# Fitting a nanobody to a putative tail fiber assembly protein

This site posed a problem of mixed chemistry. Tryptophans, prolines and leucines, which favor burial, lay among glutamates, which are costly to strip of water unless they find a polar partner. The surface, made of helices and loops, belonged to a putative tail fiber assembly protein from Enterobacterales, and the binder was a nanobody (VHH).

Target sequence: MVRSQKCELMKTPFTSAQWQQQAGYEKQHLMGVAKEHIASLQYAVDLKMATDEEQAALAEWKKYCVLLNRVDCSAAPDIQWPELPS

Starting nanobody: QVQLVESGGGLVQAGGSLRLSCAASRRIAYLQTTAWFRQAPGKEREFVAKIRHFMDFTTYGDSVKGRFTISRDNAEYLVYLQMDSLKPEDTAVYYCAAAGYPIYSNSEENYKYWGQGTQVTVSS

In silico complex, binder last:
């Protein structure tokens, strides 16, 4: 489940640009996490070595990557993030 | 599913220290925010500390700032709350909470996974 987050509890004064920059860094980090999981799972699928669980995981990580790419950092800090696959 | 288990609570005299631990049962590597909340009898649950896992960015409640430290052990998939200079007012059940996404607010409503709590009692 993705949750909207509000900025009322941050201690450091943030401008709109600083909020957007923070969100941008976290989006890039999460894209990297997704890419690493996809790469290793894709090798297993390509080599026909993937278990059913690995095929399902690959699909979930690809879906996560699609949803994450659509995240609009200009809405920071009120961003609805997709949840990482479990 | 992710299940959180707190440990390290107990009875300590004022001025003492305790370290709480939060362990996930599975898939802790997918968590992106972990926080501690506490609830004293008859009071609302209050924010204590939070760590965003990317860059270990920490935030503290005003009443604990300077006395408590939240940290992560990535190798063991553990989050700690080091509590120093404890006061009787710190007596509460402490809860670990987490989510698989960044959380910027100190509000409890954004957390998906919760532990059952561990009791901390600080005697005068």
């Amino acid at each position: 489940m993705v949750r909207s987050q509000k900025c009322e509890l941050m201690k450091t004064p943030f401008t709109s640009a600083q909020w957007q920059q923070q969100a941008g860094y976290e989006k890039q980090h999460l894209m990297g996490v997704a890419k690493e999981h996809i790469a290793s799972l894709q090798y297993a699928v390509d080599l026909k070595m993937a278990t059913d669980e690995e095929q399902a995981a690959l699909a979930e990580w690809k879906k996560y990557c699609v949803l994450l790419n659509r995240v609009d950092c200009s809405a920071a800090p009120d961003i609805q993030w997709p949840e990482l696959p479990s | 599913q992710v299940q959180l288990v707190e440990s390290g609570g107990g009875l300590v005299q004022a001025g003492g220290s305790l370290r709480l631990s939060c362990a996930a049962s599975r898939r802790i590597a997918y968590l992106q925010t972990t926080a501690w909340f506490r609830q004293a009898p008859g009071k609302e649950r209050e924010f204590v500390a939070k760590i965003r896992h990317f860059m270990d960015f920490t935030t503290y409640g005003d009443s604990v700032k300077g006395r408590f430290t939240i940290s992560r052990d990535n190798a063991e998939y553990l989050v700690y709350l080091q509590m120093d200079s404890l006061k009787p007012e710190d007596t509460a059940v402490y809860y670990c909470a987490a989510a698989g996404y960044p959380i910027y607010s100190n509000s409890e409503e954004n957390y998906k996974y919760w532990g059952q709590g561990t009791q901390v009692t600080v005697s005068s």

The structures were predicted, and every verdict on binding was computed from their interfaces rather than measured. Each step edited the best design so far, called the parent. Residues are numbered sequentially along each chain, not by an antibody scheme.

## 1. F54L

F54L, in CDR2, was predicted to leave binding about the same. Phe54 had rested against the target's helical residues Tyr25, Glu26 and His29, and leucine reached the same ones, although the binder's Pro102 lost touch with target Leu30. The aromatic ring seemed dispensable here. The starting design remained the parent.

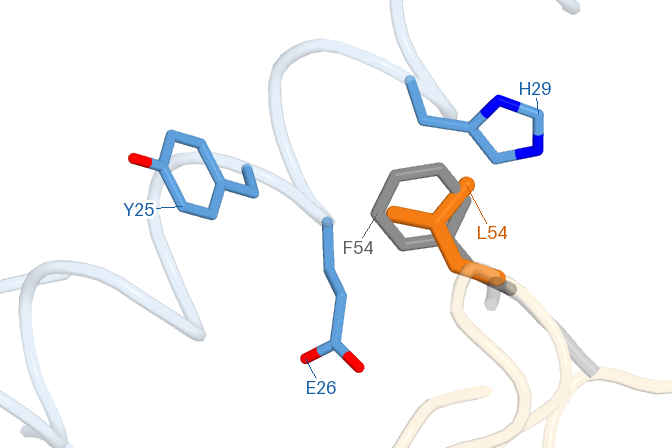
F54L beside target Tyr25, Glu26 and His29, with the old side chain gray, the new one orange and target residues blue. Here and below, any dashes link polar atoms that lie close in one sampled model; the discussion ignores those that don't recur across predictions.

## 2. R27P+S105A

The pair R27P+S105A made no appreciable difference to predicted binding and was not kept. In CDR1, Arg27 had lain against the target's terminal Ser86 and hydrogen-bonded to its backbone. Proline gave that up, and the pose shifted. Binder position 105, in CDR3, had no stable contact as serine or alanine. The hold on the chain end was apparently worth little.

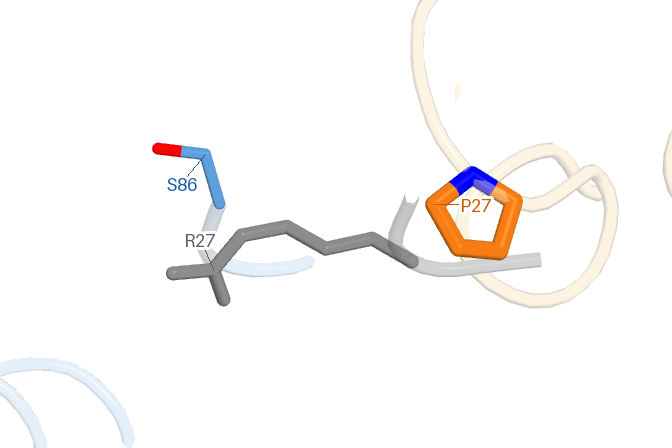
R27P near target Ser86.

## 3. Y101M

Y101M, in CDR3, was predicted to improve binding greatly. Tyr101 had packed against Trp81 and Glu83 in the target's C-terminal loop, whereas methionine lay against Trp81 and Pro82. The nanobody shifted, losing the packing of its Arg52 and Tyr104 against target Glu26 and of its Lys112 against target Glu83.

A flexible, nonpolar side chain may have followed the tryptophan and proline surface better than a rigid phenol, though the contacts alone did not explain so large a gain. This design became the parent.

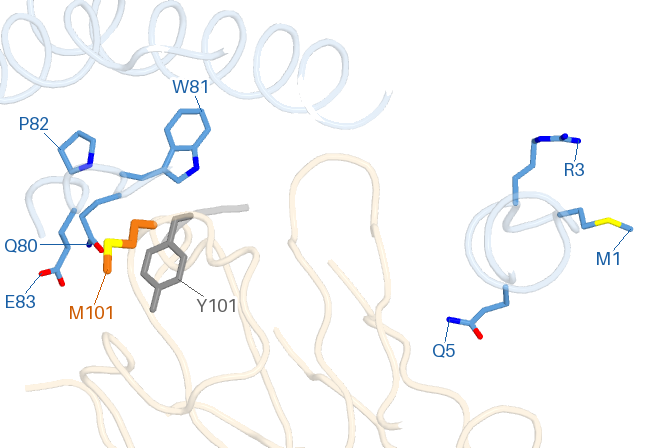
Y101M among target residues including Gln80, Trp81, Pro82 and Glu83.

## 4. Y104I

Further along CDR3, Y104I was predicted to impair binding severely. Tyr104 had nestled among target Trp19, Ala23, Pro77 and Trp81 and hydrogen-bonded to Glu26, thereby joining helix to loop. Isoleucine retained only Pro77. A short, branched side chain probably could not span this space or meet the tryptophans as a flat ring could. Tyrosine stayed.

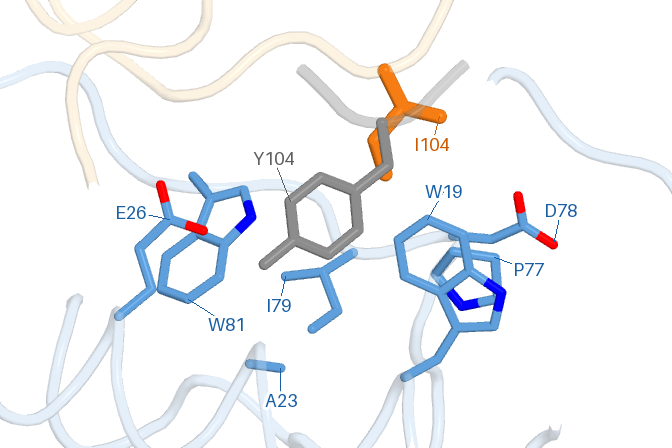
Y104I with target residues including Trp19, Ala23, Glu26, Pro77 and Trp81.

## 5. I103V

Predicted binding was essentially unchanged by I103V. Neither isoleucine nor valine at this CDR3 position made a lasting contact with the target, so trimming a methyl group presumably removed nothing useful. A hydrogen bond appeared between binder Tyr30 and target Glu83 without evident benefit, and the parent was retained.

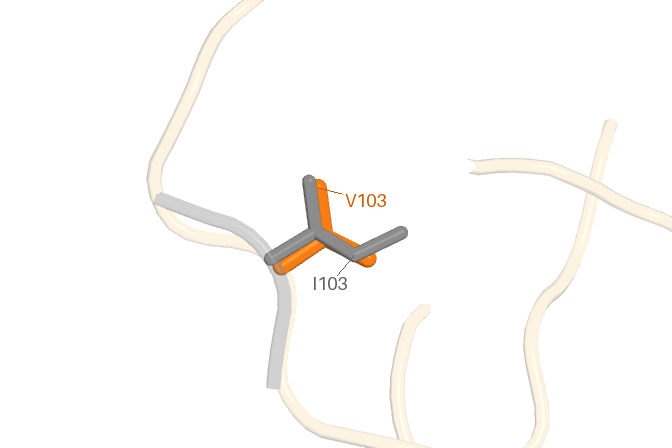
I103V, with no target residue near enough to be drawn.

## 6. F57V+Y104T

Together, F57V+Y104T were predicted to impair binding greatly. In the parent, Phe57 of CDR2 touched target Phe14 and Gln22, while the binder's Tyr104 occupied its niche between helix and loop. The variant could not be placed reliably on the target and was dropped. Exchanging rings for small branched side chains probably removed too much packing surface, but the blame could not be divided between the edits.

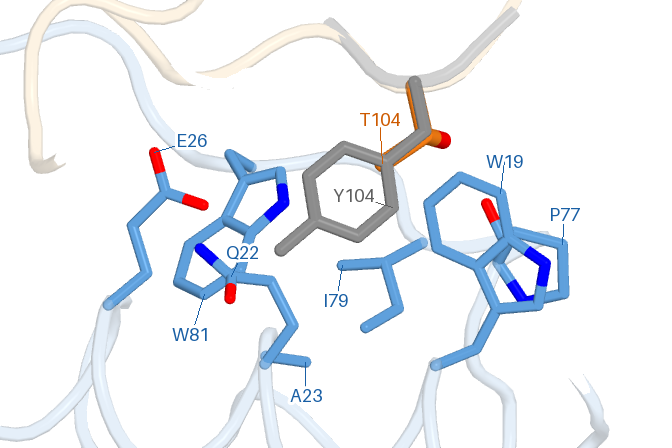
Y104T, with the variant laid onto the parent's pose near target Trp19, Glu26, Pro77 and Trp81.

## 7. F57W+Y104P

F57W+Y104P was also predicted to impair binding severely. No dependable pose emerged to show what became of the parent's contacts. Tryptophan might have been too bulky beside target Phe14 and Gln22, while proline removed the aromatic ring beside target Trp19 and could have distorted CDR3. Neither edit went forward.

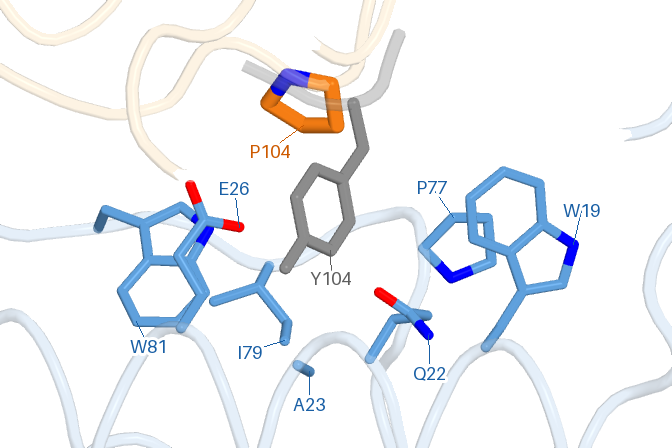
Y104P with target residues including Trp19, Glu26, Pro77 and Trp81.

## 8. F57L+Y104R

A large loss of binding was predicted for F57L+Y104R, and the parent stood. The new contacts were again unknown because the placement was uncertain. Leucine kept binder position 57 nonpolar, and arginine at 104 could in principle have paired with target Glu26, but its charge may have been unwelcome in a largely nonpolar niche. Since Phe57 was never edited alone, its own importance remained unsettled.

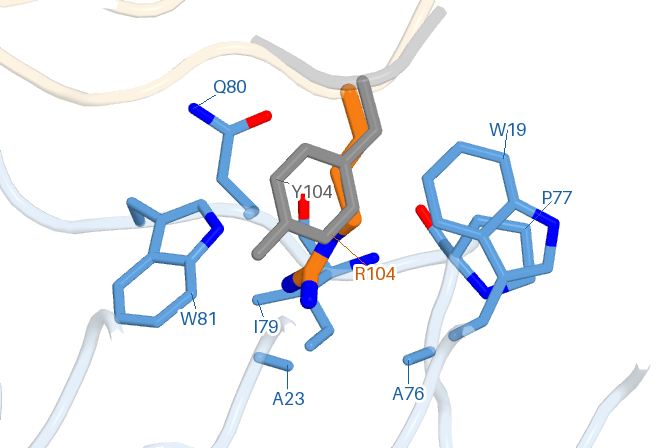
Y104R, with the variant superimposed on the parent's pose near target Trp19, Ala23, Pro77 and Trp81.

## 9. F54L+G100R

F54L+G100R was predicted to improve binding. In CDR3, Gly100 had made a backbone-to-backbone hydrogen bond with target Leu84. Arginine preserved it, hydrogen-bonded further to that backbone and formed a salt bridge with target Glu83. The binder's Leu54 kept target Glu26 and His29 but let go of Tyr25. Elsewhere, binder Arg52 gained a hydrogen bond to target Gln22, and binder Tyr104 and Lys112 regained their packing against target Glu26 and Glu83, respectively.

Arginine was the likelier source of the gain, given its charge pairing and the neutral result for F54L in step 1, but that test had used a different parent. Both edits were carried forward.

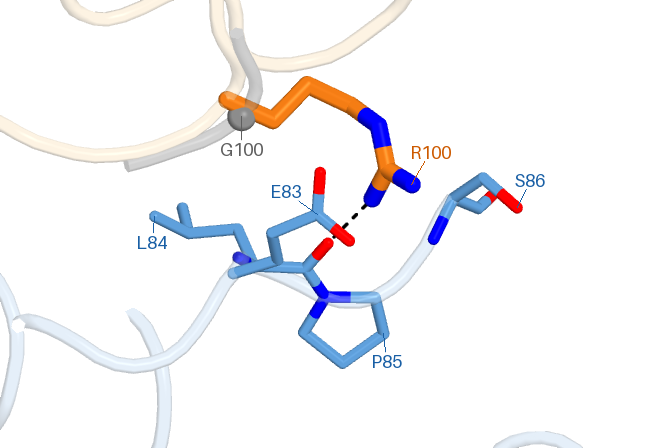
G100R alongside target Glu83, Leu84, Pro85 and Ser86.

## 10. R100P

R100P was predicted to impair binding. Proline still touched target Glu83 and kept the main-chain hydrogen bond with Leu84, but the salt bridge and arginine's additional hydrogen bond were gone. The binder's Tyr30 also left target His37 and Trp61 for Ser86, and its Asn110 lost a hydrogen bond to target Gln80. The result suggested that arginine's polar contacts added something beyond backbone pairing, and Arg100 stayed.

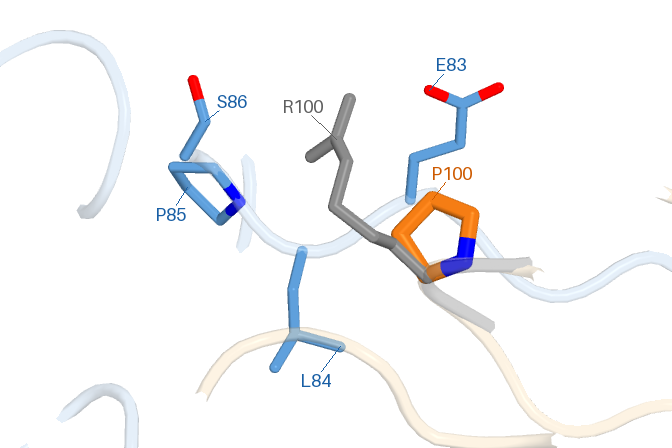
R100P alongside target Glu83, Leu84, Pro85 and Ser86.

## 11. Y104H

With Y104H, predicted binding held about level. Histidine kept target Trp19 and Pro77 but lost Ala23, Trp81 and Glu26, hydrogen bond included. The pose shifted, bringing binder Phe57 against target Trp19 and breaking the hydrogen bonds from binder Arg52 and Asn110 to target Gln22 and Gln80.

Set beside isoleucine, albeit in another parent, histidine suggested that a flat aromatic ring reaching target Trp19 mattered more than the bond to Glu26. With no gain, the parent kept tyrosine.

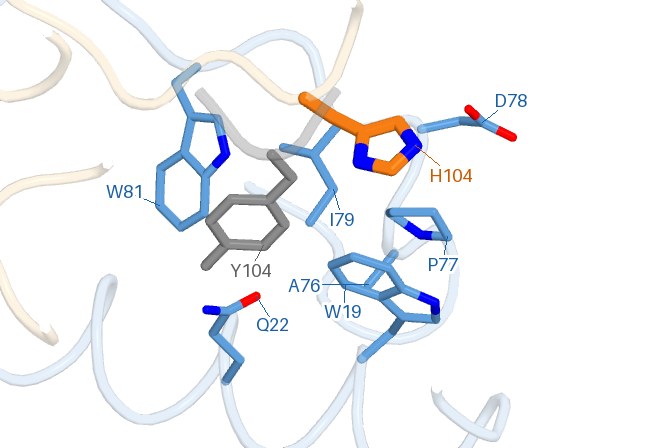
Y104H among target residues including Trp19, Gln22, Pro77 and Trp81.

## 12. M55Y

The CDR2 edit M55Y was predicted to improve binding. Met55 had touched only target Tyr25, while tyrosine extended across Tyr25, Glu26 and His29. Nearby, binder Leu54 gained target Leu30 and binder Phe57 gained target Glu26, although binder Tyr104 stopped packing against that glutamate. The broad ring probably covered this partly aromatic, partly polar helix face more fully and helped seat the loop. This design became the parent.

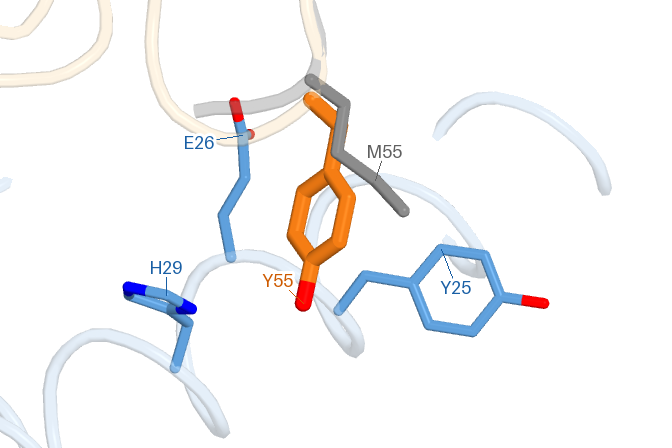
M55Y beside target Tyr25, Glu26 and His29.

## 13. P102V

P102V, in CDR3, was predicted to impair binding drastically. Pro102 had sat against target Glu26, Leu30 and Trp81, where the helix met the C-terminal loop, and the variant yielded no trustworthy pose. Valine is nonpolar and similar in size, so the loss more likely reflected the shape of proline's ring or its restraint on the backbone. Proline was retained.

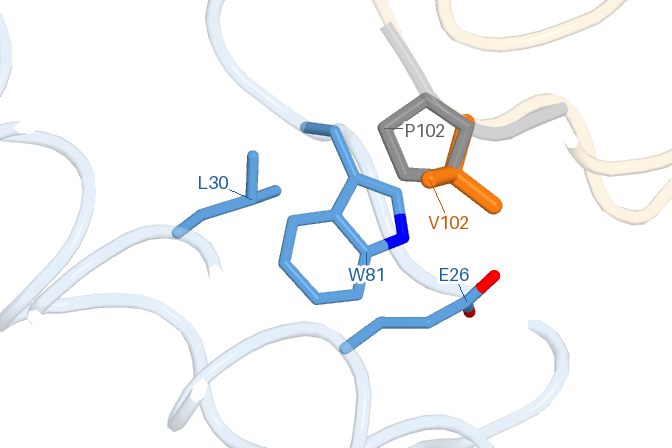
P102V, with the variant laid onto the parent's pose beside target Glu26, Leu30 and Trp81.

## 14. Y30R

No real change in binding was predicted for Y30R, in CDR1. Arginine lay against target Trp61 and Leu84 as tyrosine had, presumably through its aliphatic stem, and added a hydrogen bond to His37. That bond may only have replaced one to water. The edit was not adopted.

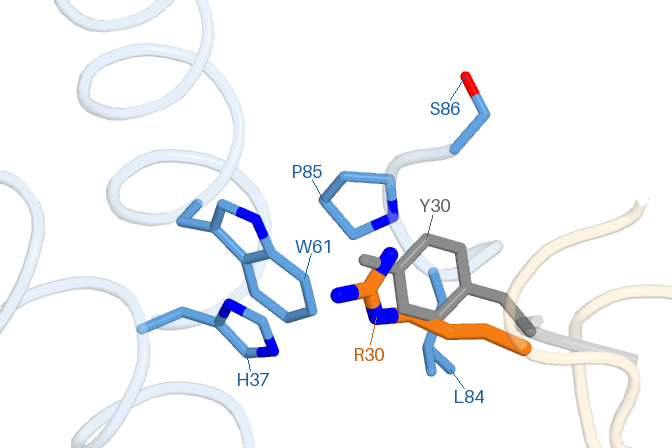
Y30R near target residues including His37, Trp61 and Leu84.

## 15. R52Y

In CDR2, R52Y was predicted to impair binding greatly. Arg52 had packed against target Glu26, formed a salt bridge with it and hydrogen-bonded to Gln22, whereas tyrosine touched only Trp19. Binder Tyr55 and Phe57 also came away from target Glu26, and binder Leu54 from target Leu30.

New contacts did not compensate: binder Phe57 met target Phe14, and binder Arg100 and Tyr104 hydrogen-bonded to the target backbone at Pro85 and Ala23. A glutamate so closely surrounded by the binder probably needed a countercharge. Arg52 stayed.

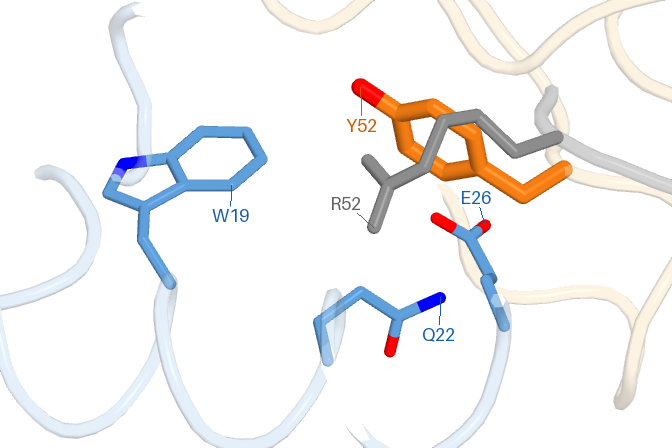
R52Y with target Trp19, Gln22 and Glu26.

## 16. Y30A

Y30A left predicted binding much as it was and did not replace the parent. Alanine kept the contact with target Leu84 and gave up Trp61. With tyrosine, arginine and alanine all faring alike, this CDR1 side chain appeared to contribute little despite touching the target.

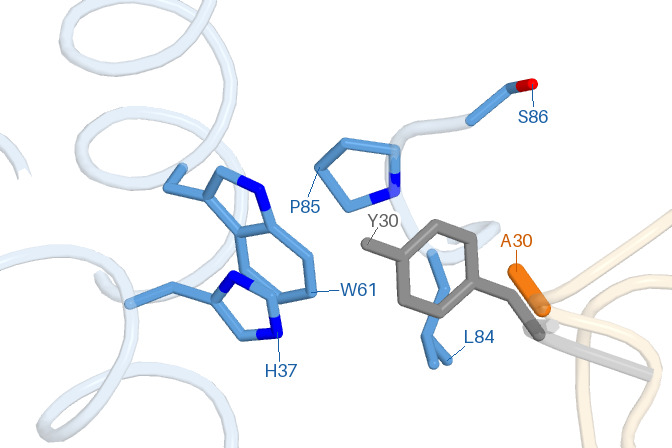
Y30A near target residues including His37, Trp61 and Leu84.

## 17. Y55L+T59A

The CDR2 pair Y55L+T59A was predicted to impair binding and was set aside. Leu55 kept target Tyr25 but no longer reached Glu26 or His29, and Ala59 lost threonine's contact with target Pro13. Binder Leu54 and Phe57 surrendered the contacts gained in step 12, while binder Tyr104 packed against target Glu26 again. That reversal pointed toward the missing ring at position 55, although a cost from T59A could not be excluded.

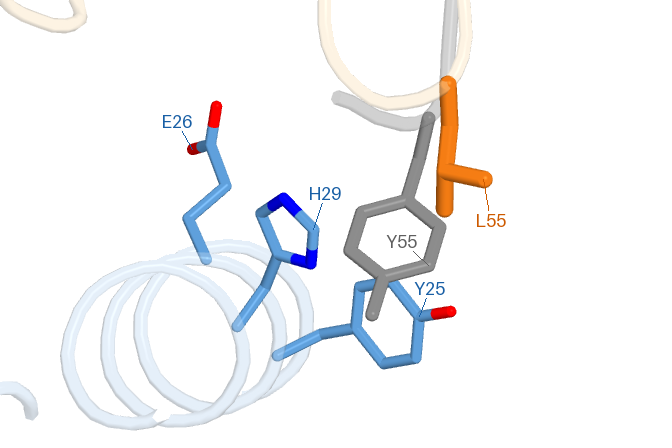
Y55L beside target Tyr25, Glu26 and His29.

## The final design

The best design came from step 12 and carried F54L+M55Y+G100R+Y101M. It was predicted to bind far better than the starting nanobody, and its interface was modelled with confidence.

Final nanobody: QVQLVESGGGLVQAGGSLRLSCAASRRIAYLQTTAWFRQAPGKEREFVAKIRHLYDFTTYGDSVKGRFTISRDNAEYLVYLQMDSLKPEDTAVYYCAAARMPIYSNSEENYKYWGQGTQVTVSS

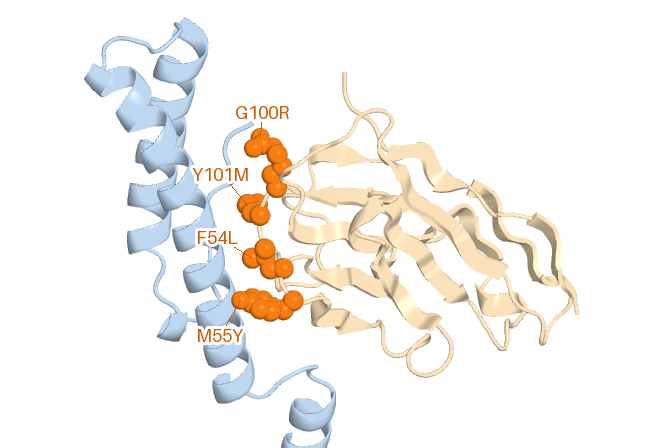
The whole final complex, with the target pale blue, the binder pale orange and the side chains that differ from the start as orange spheres.

## What this target wants from a binder

The predictions favored a binder that covered the nonpolar surface with CDR2 and CDR3 while supplying countercharges to target Glu26 and Glu83. Along the helix, that meant binder Arg52 paired with target Glu26, and a broad ring such as tyrosine at binder position 55 across target Tyr25, Glu26 and His29. Either leucine or phenylalanine served at binder position 54.

In CDR3, they favored arginine at 100 for target Glu83 and the Leu84 backbone, flexible methionine at 101 against target Trp81 and Pro82, proline at 102 between helix and loop, and tyrosine or histidine at 104 beside target Trp19 and Pro77.

Binder positions 27, 30, 103 and 105 tolerated the edits tried but offered no predicted gain. The changes to avoid, as modelled, were removing the arginine at 52 or 100, replacing Pro102, giving up the aromatic ring at 104 and, less certainly, shrinking Tyr55.